The target is an acyl carrier protein from an unclassified Pseudomonas, one of a family of small proteins that hold growing acyl chains during biosynthesis. The site is largely helical, with a hydrophobic patch bordered by acidic side chains, and the binder is a nanobody. All structures and outcomes here are computed, so real binding may differ.

Target sequence: MADIRDIVVKAIVDAAVPNAGSLRDDVSLTDQGVDSLGVFTVVMNIQDACEIEIPDGDLDRLKTINDFVEYLTGRLA

Starting nanobody: QVQLQESGGGLVQPGGSLRLSCAASGSSISGRLLGWYRQPPGKQREWVATILGESIIDYADSVKGRFAISRDNAKNTVYLQMNDLKPEDTAVYYCNALRRNVVSWGQGTQVTVSS

Predicted structure:
């Protein structure tokens, strides 16, 4: 059974962002060089993998890998 | 399907300001990656700004500090506030909206910066 962090990391890797495998979990994606298109692609990959929709309001609070993991833990409980 | 229509273009002097609007119909702009692009005379279309959600925003280096992208979901509209305009900003400006694999483009609005 895949854990939630593995889902998030795979979404990042599949988005083909630079250095996807070495991103820090506690630093925002944008501070680590992921632009808005990269973030959009990660979000699309997560929504597809988890079969959920993330509203704009929730998305604005999801800055780090840790944020995504915490959010998805609550959504997929 | 979302349909997009730009407005607010025109002729302006260097140093002036314009606010472009991109009105969406047929579907909501919510959940889409929204962007502004421009095509200068005789050149290829180039990226200007994108917004995801309400706060994940990127700008081309040439417009940082002068342009501001925003959105109003209640009005289903995306904006580009353009300040301190320069002759090199002369172009047809297009908005687009991306969701999944589908991109929708507006028809464009002309911005001309000339003394």
């Amino acid at each position: 059974m895949a854990d939630i962090r593995d889902i998030v990391v795979k979404a990042i890797v599949d988005a083909a962002v630079p250095n996807a495998g070495s991103l820090r979990d506690d630093v925002s994606l944008t501070d680590q060089g992921v632009d808005s298109l990269g973030v959009f692609t990660v979000v699309m990959n997560i929504q597809d993998a988890c079969e959920i929709e993330i509203p704009d309001g929730d998305l604005d609070r999801l800055k780090t890998i840790n944020d995504f993991v915490e959010y998805l833990t609550g959504r997929l409980a | 399907q979302v349909q997009l229509q730009e407005s607010g273009g025109g002729l302006v002097q260097p140093g002036g300001s314009l606010r472009l609007s991109c009105a969406a119909s047929g579907s909501s702009i919510s959940g889409r990656l929204l962007g502004w692009y421009r095509q200068p005379p005789g050149k290829q279309r180039e990226w200007v700004a994108t917004i995801l959600g309400e706060s994940i925003i990127d700008y081309a280096d040439s417009v940082k500090g002068r342009f501001a992208i925003s959105r109003d979901n209640a009005k289903n509209t995306v904006y580009l506030q353009m300040n301190d305009l320069k002759p090199e900003d002369t172009a047809v400006y297009y908005c687009n909206a991306l969701r999944r694999n589908v991109v929708s483009w507006g028809q464009g609005t002309q911005v001309t910066v000339s003394s």

Residues are numbered sequentially along each chain, without an antibody numbering scheme. At the start, the binder's CDR1 and CDR2 loops cover the target's hydrophobic patch around Val39, Phe40 and Leu59, while arginines in CDR3 pair with the target's Asp48 and Glu53. Each round makes one or more replacements in the best design so far, called the reference.

The first round tries Asp58Glu in CDR2. The binder's Asp58 lies against the target's Asp35 and Ser36, hydrogen bonding to both the backbone and side chain of that serine. With this replacement, binding is predicted to weaken. The variant has no reliable placement on the target. Glutamate keeps the charge but is a methylene longer, so it probably overshoots those hydrogen bonds.

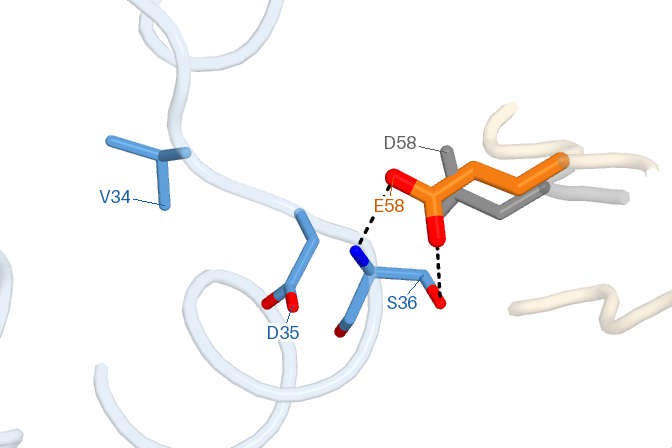
Asp58Glu beside the target's Val34, Asp35 and Ser36, with the old side chain in gray, the new one in orange and target residues in blue. Here and below, any dashes link polar atoms that lie close in one sampled model; the text goes by what most predictions agree on, which may be fewer bonds.

Next comes Leu33Asp in CDR1, where the leucine rests on the target's Ser36, Leu37 and Phe40. When you put aspartate here, predicted affinity falls sharply, and no trustworthy pose emerges. A likely reason is that a carboxylate pressed against nonpolar side chains gives up its water and gets little in return.

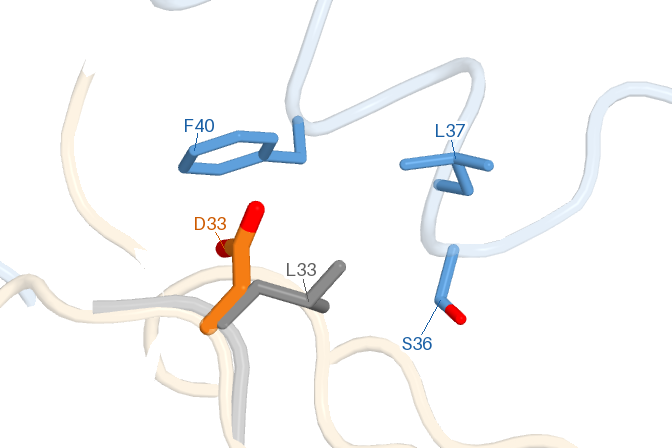
Leu33Asp overlaid on the reference pose, with the target's Ser36, Leu37 and Phe40.

Leu98Pro alters a CDR3 leucine that touches the target's Phe40. Of the reference and this variant, the better predicted binder is the reference. The variant's position on the target is uncertain. Proline has a short reach and constrains the backbone, so it may both lose the contact and distort the loop.

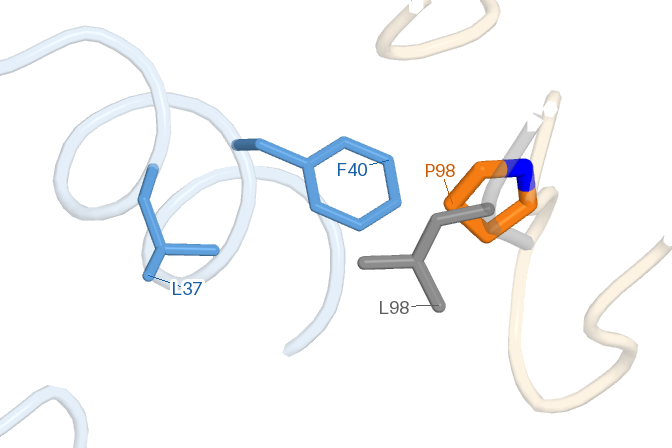
Leu98Pro with the target's Leu37 and Phe40.

Leu52Asn replaces the CDR2 leucine that nestles among the target's Val39, Phe40 and Leu59. For binding, it is predicted to be strongly detrimental, and the complex cannot be modelled with confidence. Asparagine is close to leucine in size, but its amide presumably finds no hydrogen-bond partner on this greasy surface.

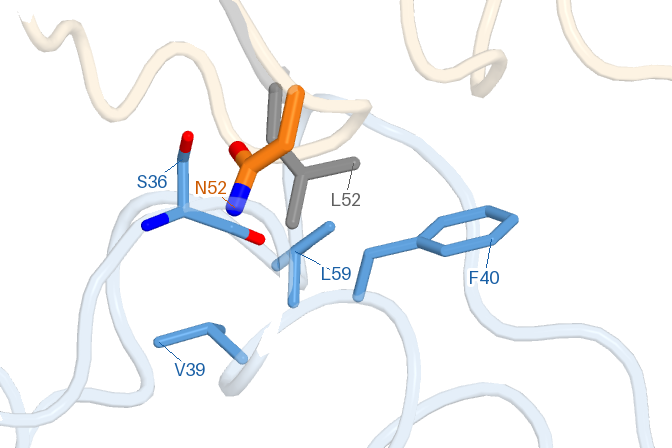
Leu52Asn overlaid on the reference pose, with the target's Ser36, Val39, Phe40 and Leu59.

Leu33Asn returns to the binder leucine that contacts the target's Ser36, Leu37 and Phe40. As far as predicted binding goes, this replacement is very harmful, again leaving no dependable pose. Since a neutral amide also fares badly, the aspartate's charge is unlikely to be the whole explanation. Both variants probably suffer from losing leucine's hydrophobic surface.

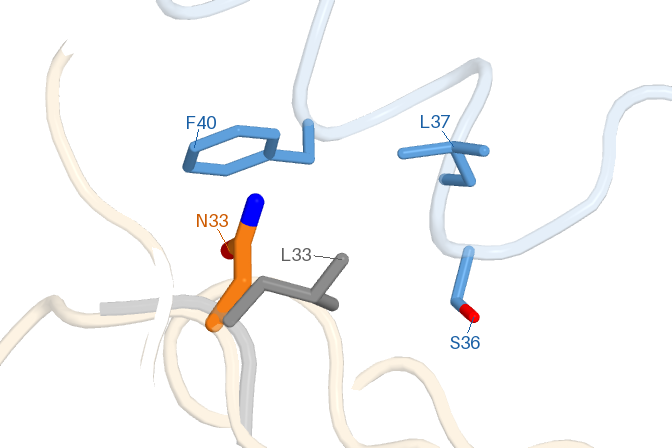
Leu33Asn overlaid on the reference pose, with the target's Ser36, Leu37 and Phe40.

Leu52Trp puts a large aromatic where the binder's leucine meets the target's Val39, Phe40 and Leu59. When it is applied, the interaction is expected to weaken, and the binder's placement becomes doubtful. The setback is smaller than with asparagine, which suggests that nonpolar character helps but that the double ring is hard to fit.

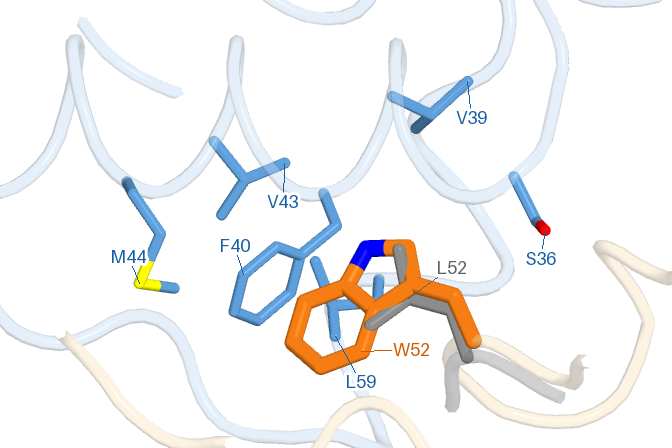
Leu52Trp with the target's Ser36, Val39, Phe40, Val43, Met44 and Leu59.

Leu52Ile offers the same three target residues an isomer of the leucine. When you put it into the binder, predicted affinity drops, with no well-defined pose. Size and hydrophobicity hardly change, so shape is the likely cause: isoleucine branches next to the backbone and carries less of its bulk out toward the target.

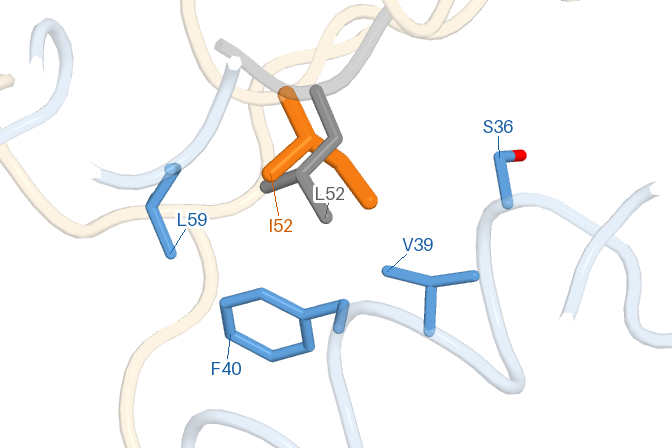
Leu52Ile with the target's Ser36, Val39, Phe40 and Leu59.

The following round combines Gly31Ile, Ile56Gln and Leu98Tyr. In the reference, the backbone of Gly31 hydrogen bonds to the target's Asp56, Ile56 touches the target's Ser36, and Leu98 touches its Phe40. Of the two designs, the reference is predicted to bind better, and the variant cannot be placed reliably. Crowding at the glycine or the tyrosine could contribute, as could the glutamine's polarity, but no single replacement can be blamed.

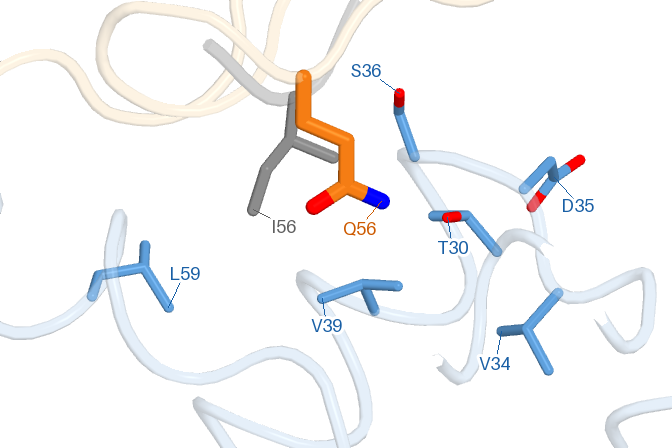
Ile56Gln with the target's Thr30, Val34, Asp35, Ser36, Val39 and Leu59.

Arg100His changes a CDR3 arginine that forms salt bridges with the target's Asp48 and Glu53. For predicted binding, it is roughly neutral, and the reference keeps its arginine. The histidine gives up the salt bridges and leans on the target's Met44 instead. That packing may compensate, or the bridges may be worth little because water competes for them.

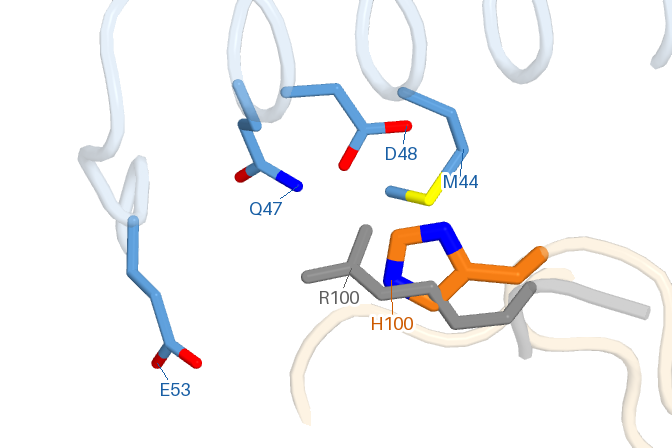
Arg100His with the target's Met44, Gln47, Asp48 and Glu53.

Ile56Tyr enlarges the CDR2 residue that rests on the target's Ser36. As far as binding goes, it is predicted to be highly beneficial, and the variant becomes the reference. The tyrosine keeps the Ser36 contact, extends over the target's Thr30, Val39 and Leu59, and hydrogen bonds to the backbone of its Leu62. Next door, the binder's Ser55 gains a hydrogen bond to the target's Lys63. The ring probably covers surface that isoleucine cannot reach, with the hydroxyl anchoring its far end.

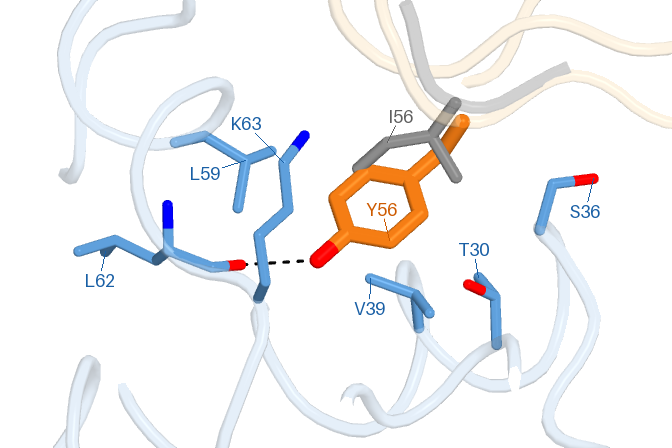
Ile56Tyr with the target's Thr30, Ser36, Val39, Leu59, Leu62 and Lys63.

Ser30Glu replaces a CDR1 serine that hydrogen bonds to the target's Asp56. When it is applied, binding is expected to strengthen, so it too is carried forward. The glutamate lies along Asp56 and hydrogen bonds to its backbone. These contacts may outweigh the repulsion between two nearby negative charges, though the balance is not obvious from the structure.

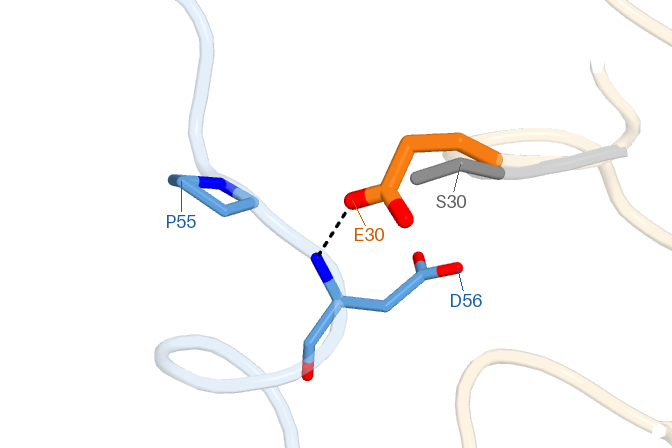
Ser30Glu with the target's Pro55 and Asp56.

Tyr56Lys swaps out the binder's tyrosine, which now packs against the target's Thr30, Val39 and Leu59 and bonds to the Leu62 backbone. When you put lysine here, predicted affinity falls steeply. The binder adopts a different pose, with the lysine touching the target's Phe40, Asp56 and Leu59 and forming a salt bridge with its Asp60. That new ion pair seems a poor substitute for a ring that helps hold the original pose.

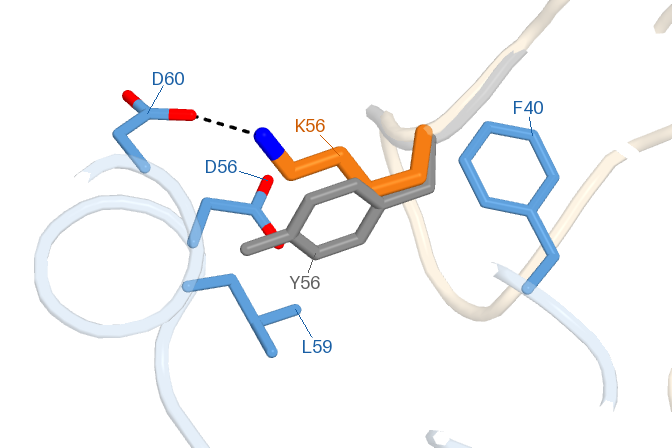
Tyr56Lys with the target's Phe40, Asp56, Leu59 and Asp60, the reference binder overlaid on the variant's pose.

Leu52Phe, Glu54Tyr and Leu98Lys then arrive together. Beforehand, the binder's Leu52 contacts the target's Val39, Phe40 and Leu59, the backbone of Glu54 hydrogen bonds to the target's Asp60, and Leu98 meets its Phe40. Of the two designs, the better predicted binder is the variant, which becomes the reference with all three replacements.

Phe52 keeps the leucine's contacts and also reaches the target's Val43. Tyr54 settles against the target's Asp56, and Lys98 still touches Phe40, presumably through its hydrocarbon stem. The binder's Tyr56 regains contact with the target's Ser36, while Leu33 and Thr50 lose theirs, and Ser55 loses its backbone hydrogen bond to the target's Asp60. Fuller hydrophobic packing and one less acid near an acidic surface are plausible explanations, but the credit cannot be divided.

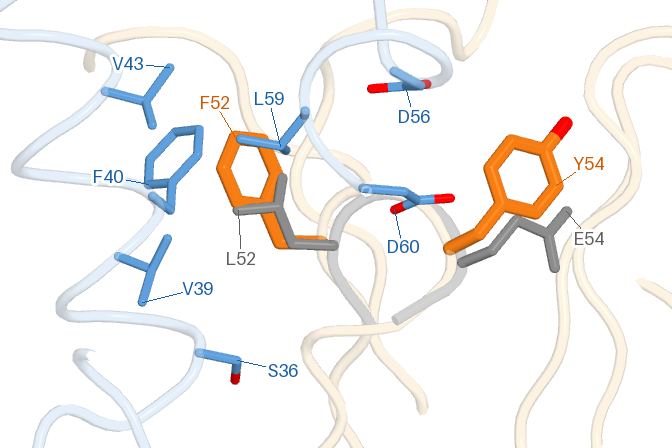
Leu52Phe and Glu54Tyr with the target's Ser36, Val39, Phe40, Val43, Asp56, Leu59 and Asp60.

Gly53Tyr adds a side chain to a CDR2 glycine that only grazes the target's Asp56 and Leu59. For predicted binding, it is severely detrimental. The new tyrosine contacts the target's Asp56, Leu59 and Asp60 and hydrogen bonds to the Asp56 backbone. However, the binder's Tyr54 loses its hold on Asp56, and its Tyr56 comes away from Leu59. The added ring appears to displace its neighbors, and the loop may also need glycine's flexibility.

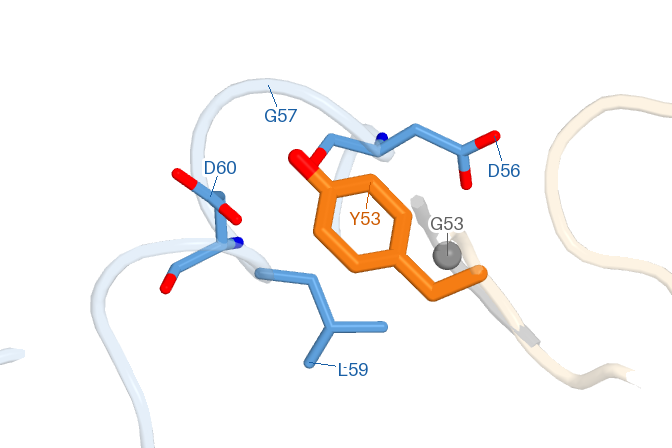
Gly53Tyr with the target's Asp56, Gly57, Leu59 and Asp60.

Gly31Arg changes the CDR1 glycine whose backbone hydrogen bonds to the target's Asp56. As far as binding goes, the predicted effect is strongly unfavorable, and no credible pose is found. Although arginine complements the nearby acids in charge, the backbone probably sits too close to the target to leave room for it. The earlier variant containing Gly31Ile fits this reading without proving it.

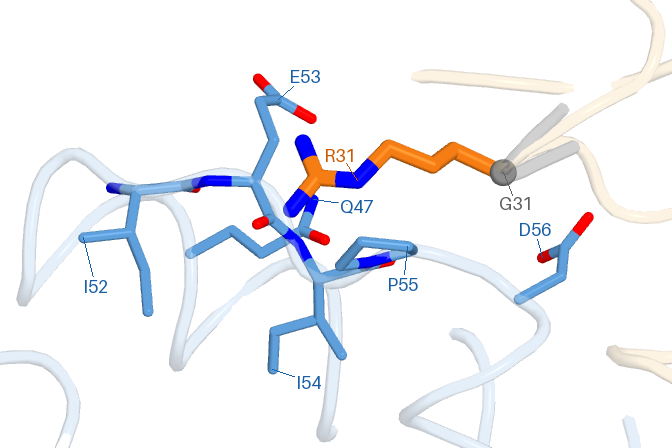
Gly31Arg overlaid on the reference pose, with the target's Gln47, Ile52, Glu53, Ile54, Pro55 and Asp56.

Tyr54Thr shrinks the binder residue that lies against the target's Asp56. When it is applied, binding is predicted to weaken, so the tyrosine stays. The threonine turns to the target's Asp60, touching it and hydrogen bonding through both backbone and side chain. The ring's broad contact with Asp56 seems to be worth more than these polar links.

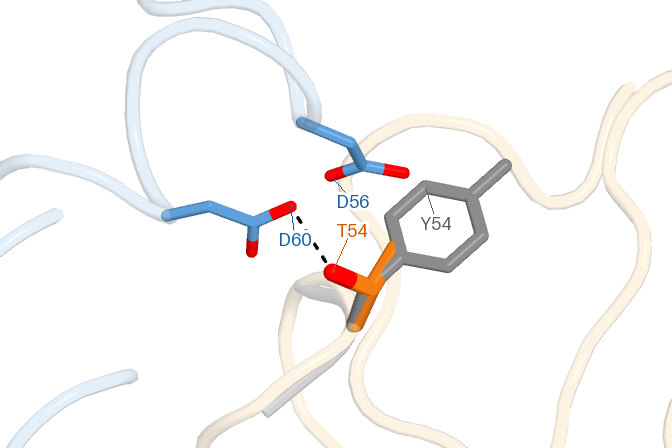
Tyr54Thr with the target's Asp56 and Asp60.

The best design overall carries Ser30Glu, Leu52Phe, Glu54Tyr, Ile56Tyr and Leu98Lys. It is predicted to bind far better than the starting nanobody, and its interface is modelled with confidence.

Final sequence: QVQLQESGGGLVQPGGSLRLSCAASGSSIEGRLLGWYRQPPGKQREWVATIFGYSYIDYADSVKGRFAISRDNAKNTVYLQMNDLKPEDTAVYYCNAKRRNVVSWGQGTQVTVSS

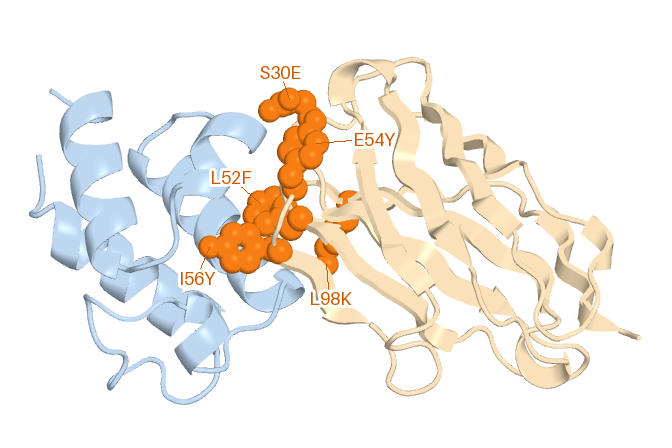
The whole final complex, with the target in pale blue, the binder in pale orange and the side chains that differ from the start as orange spheres.

For this target, the predictions favor well-fitted nonpolar cover over Val39, Phe40, Val43 and Leu59. Binder position 56 gives the clearest gain, with a tyrosine that packs broadly and bonds to the target's Leu62 backbone. Position 33 favors leucine over small polar residues. Position 52 suits leucine or phenylalanine, the latter tested only alongside other replacements, whereas asparagine, isoleucine and tryptophan all fare worse than leucine.

Around the patch, the predictions favor glutamate at binder position 30 and tyrosine at 54, both against the target's Asp56, which the framework's Arg71 and Asn73 also engage. The short aspartate at binder position 58 is preferred to glutamate for bonding to the target's Ser36. In CDR3, position 100 tolerates arginine or histidine, and the best design has lysine at 98, where proline is unfavorable. Avoid bulky replacements for the binder's Gly31 and Gly53, and do not assume that an acidic target rewards any positive charge: arginine at 31 and lysine at 56 both bring large predicted losses.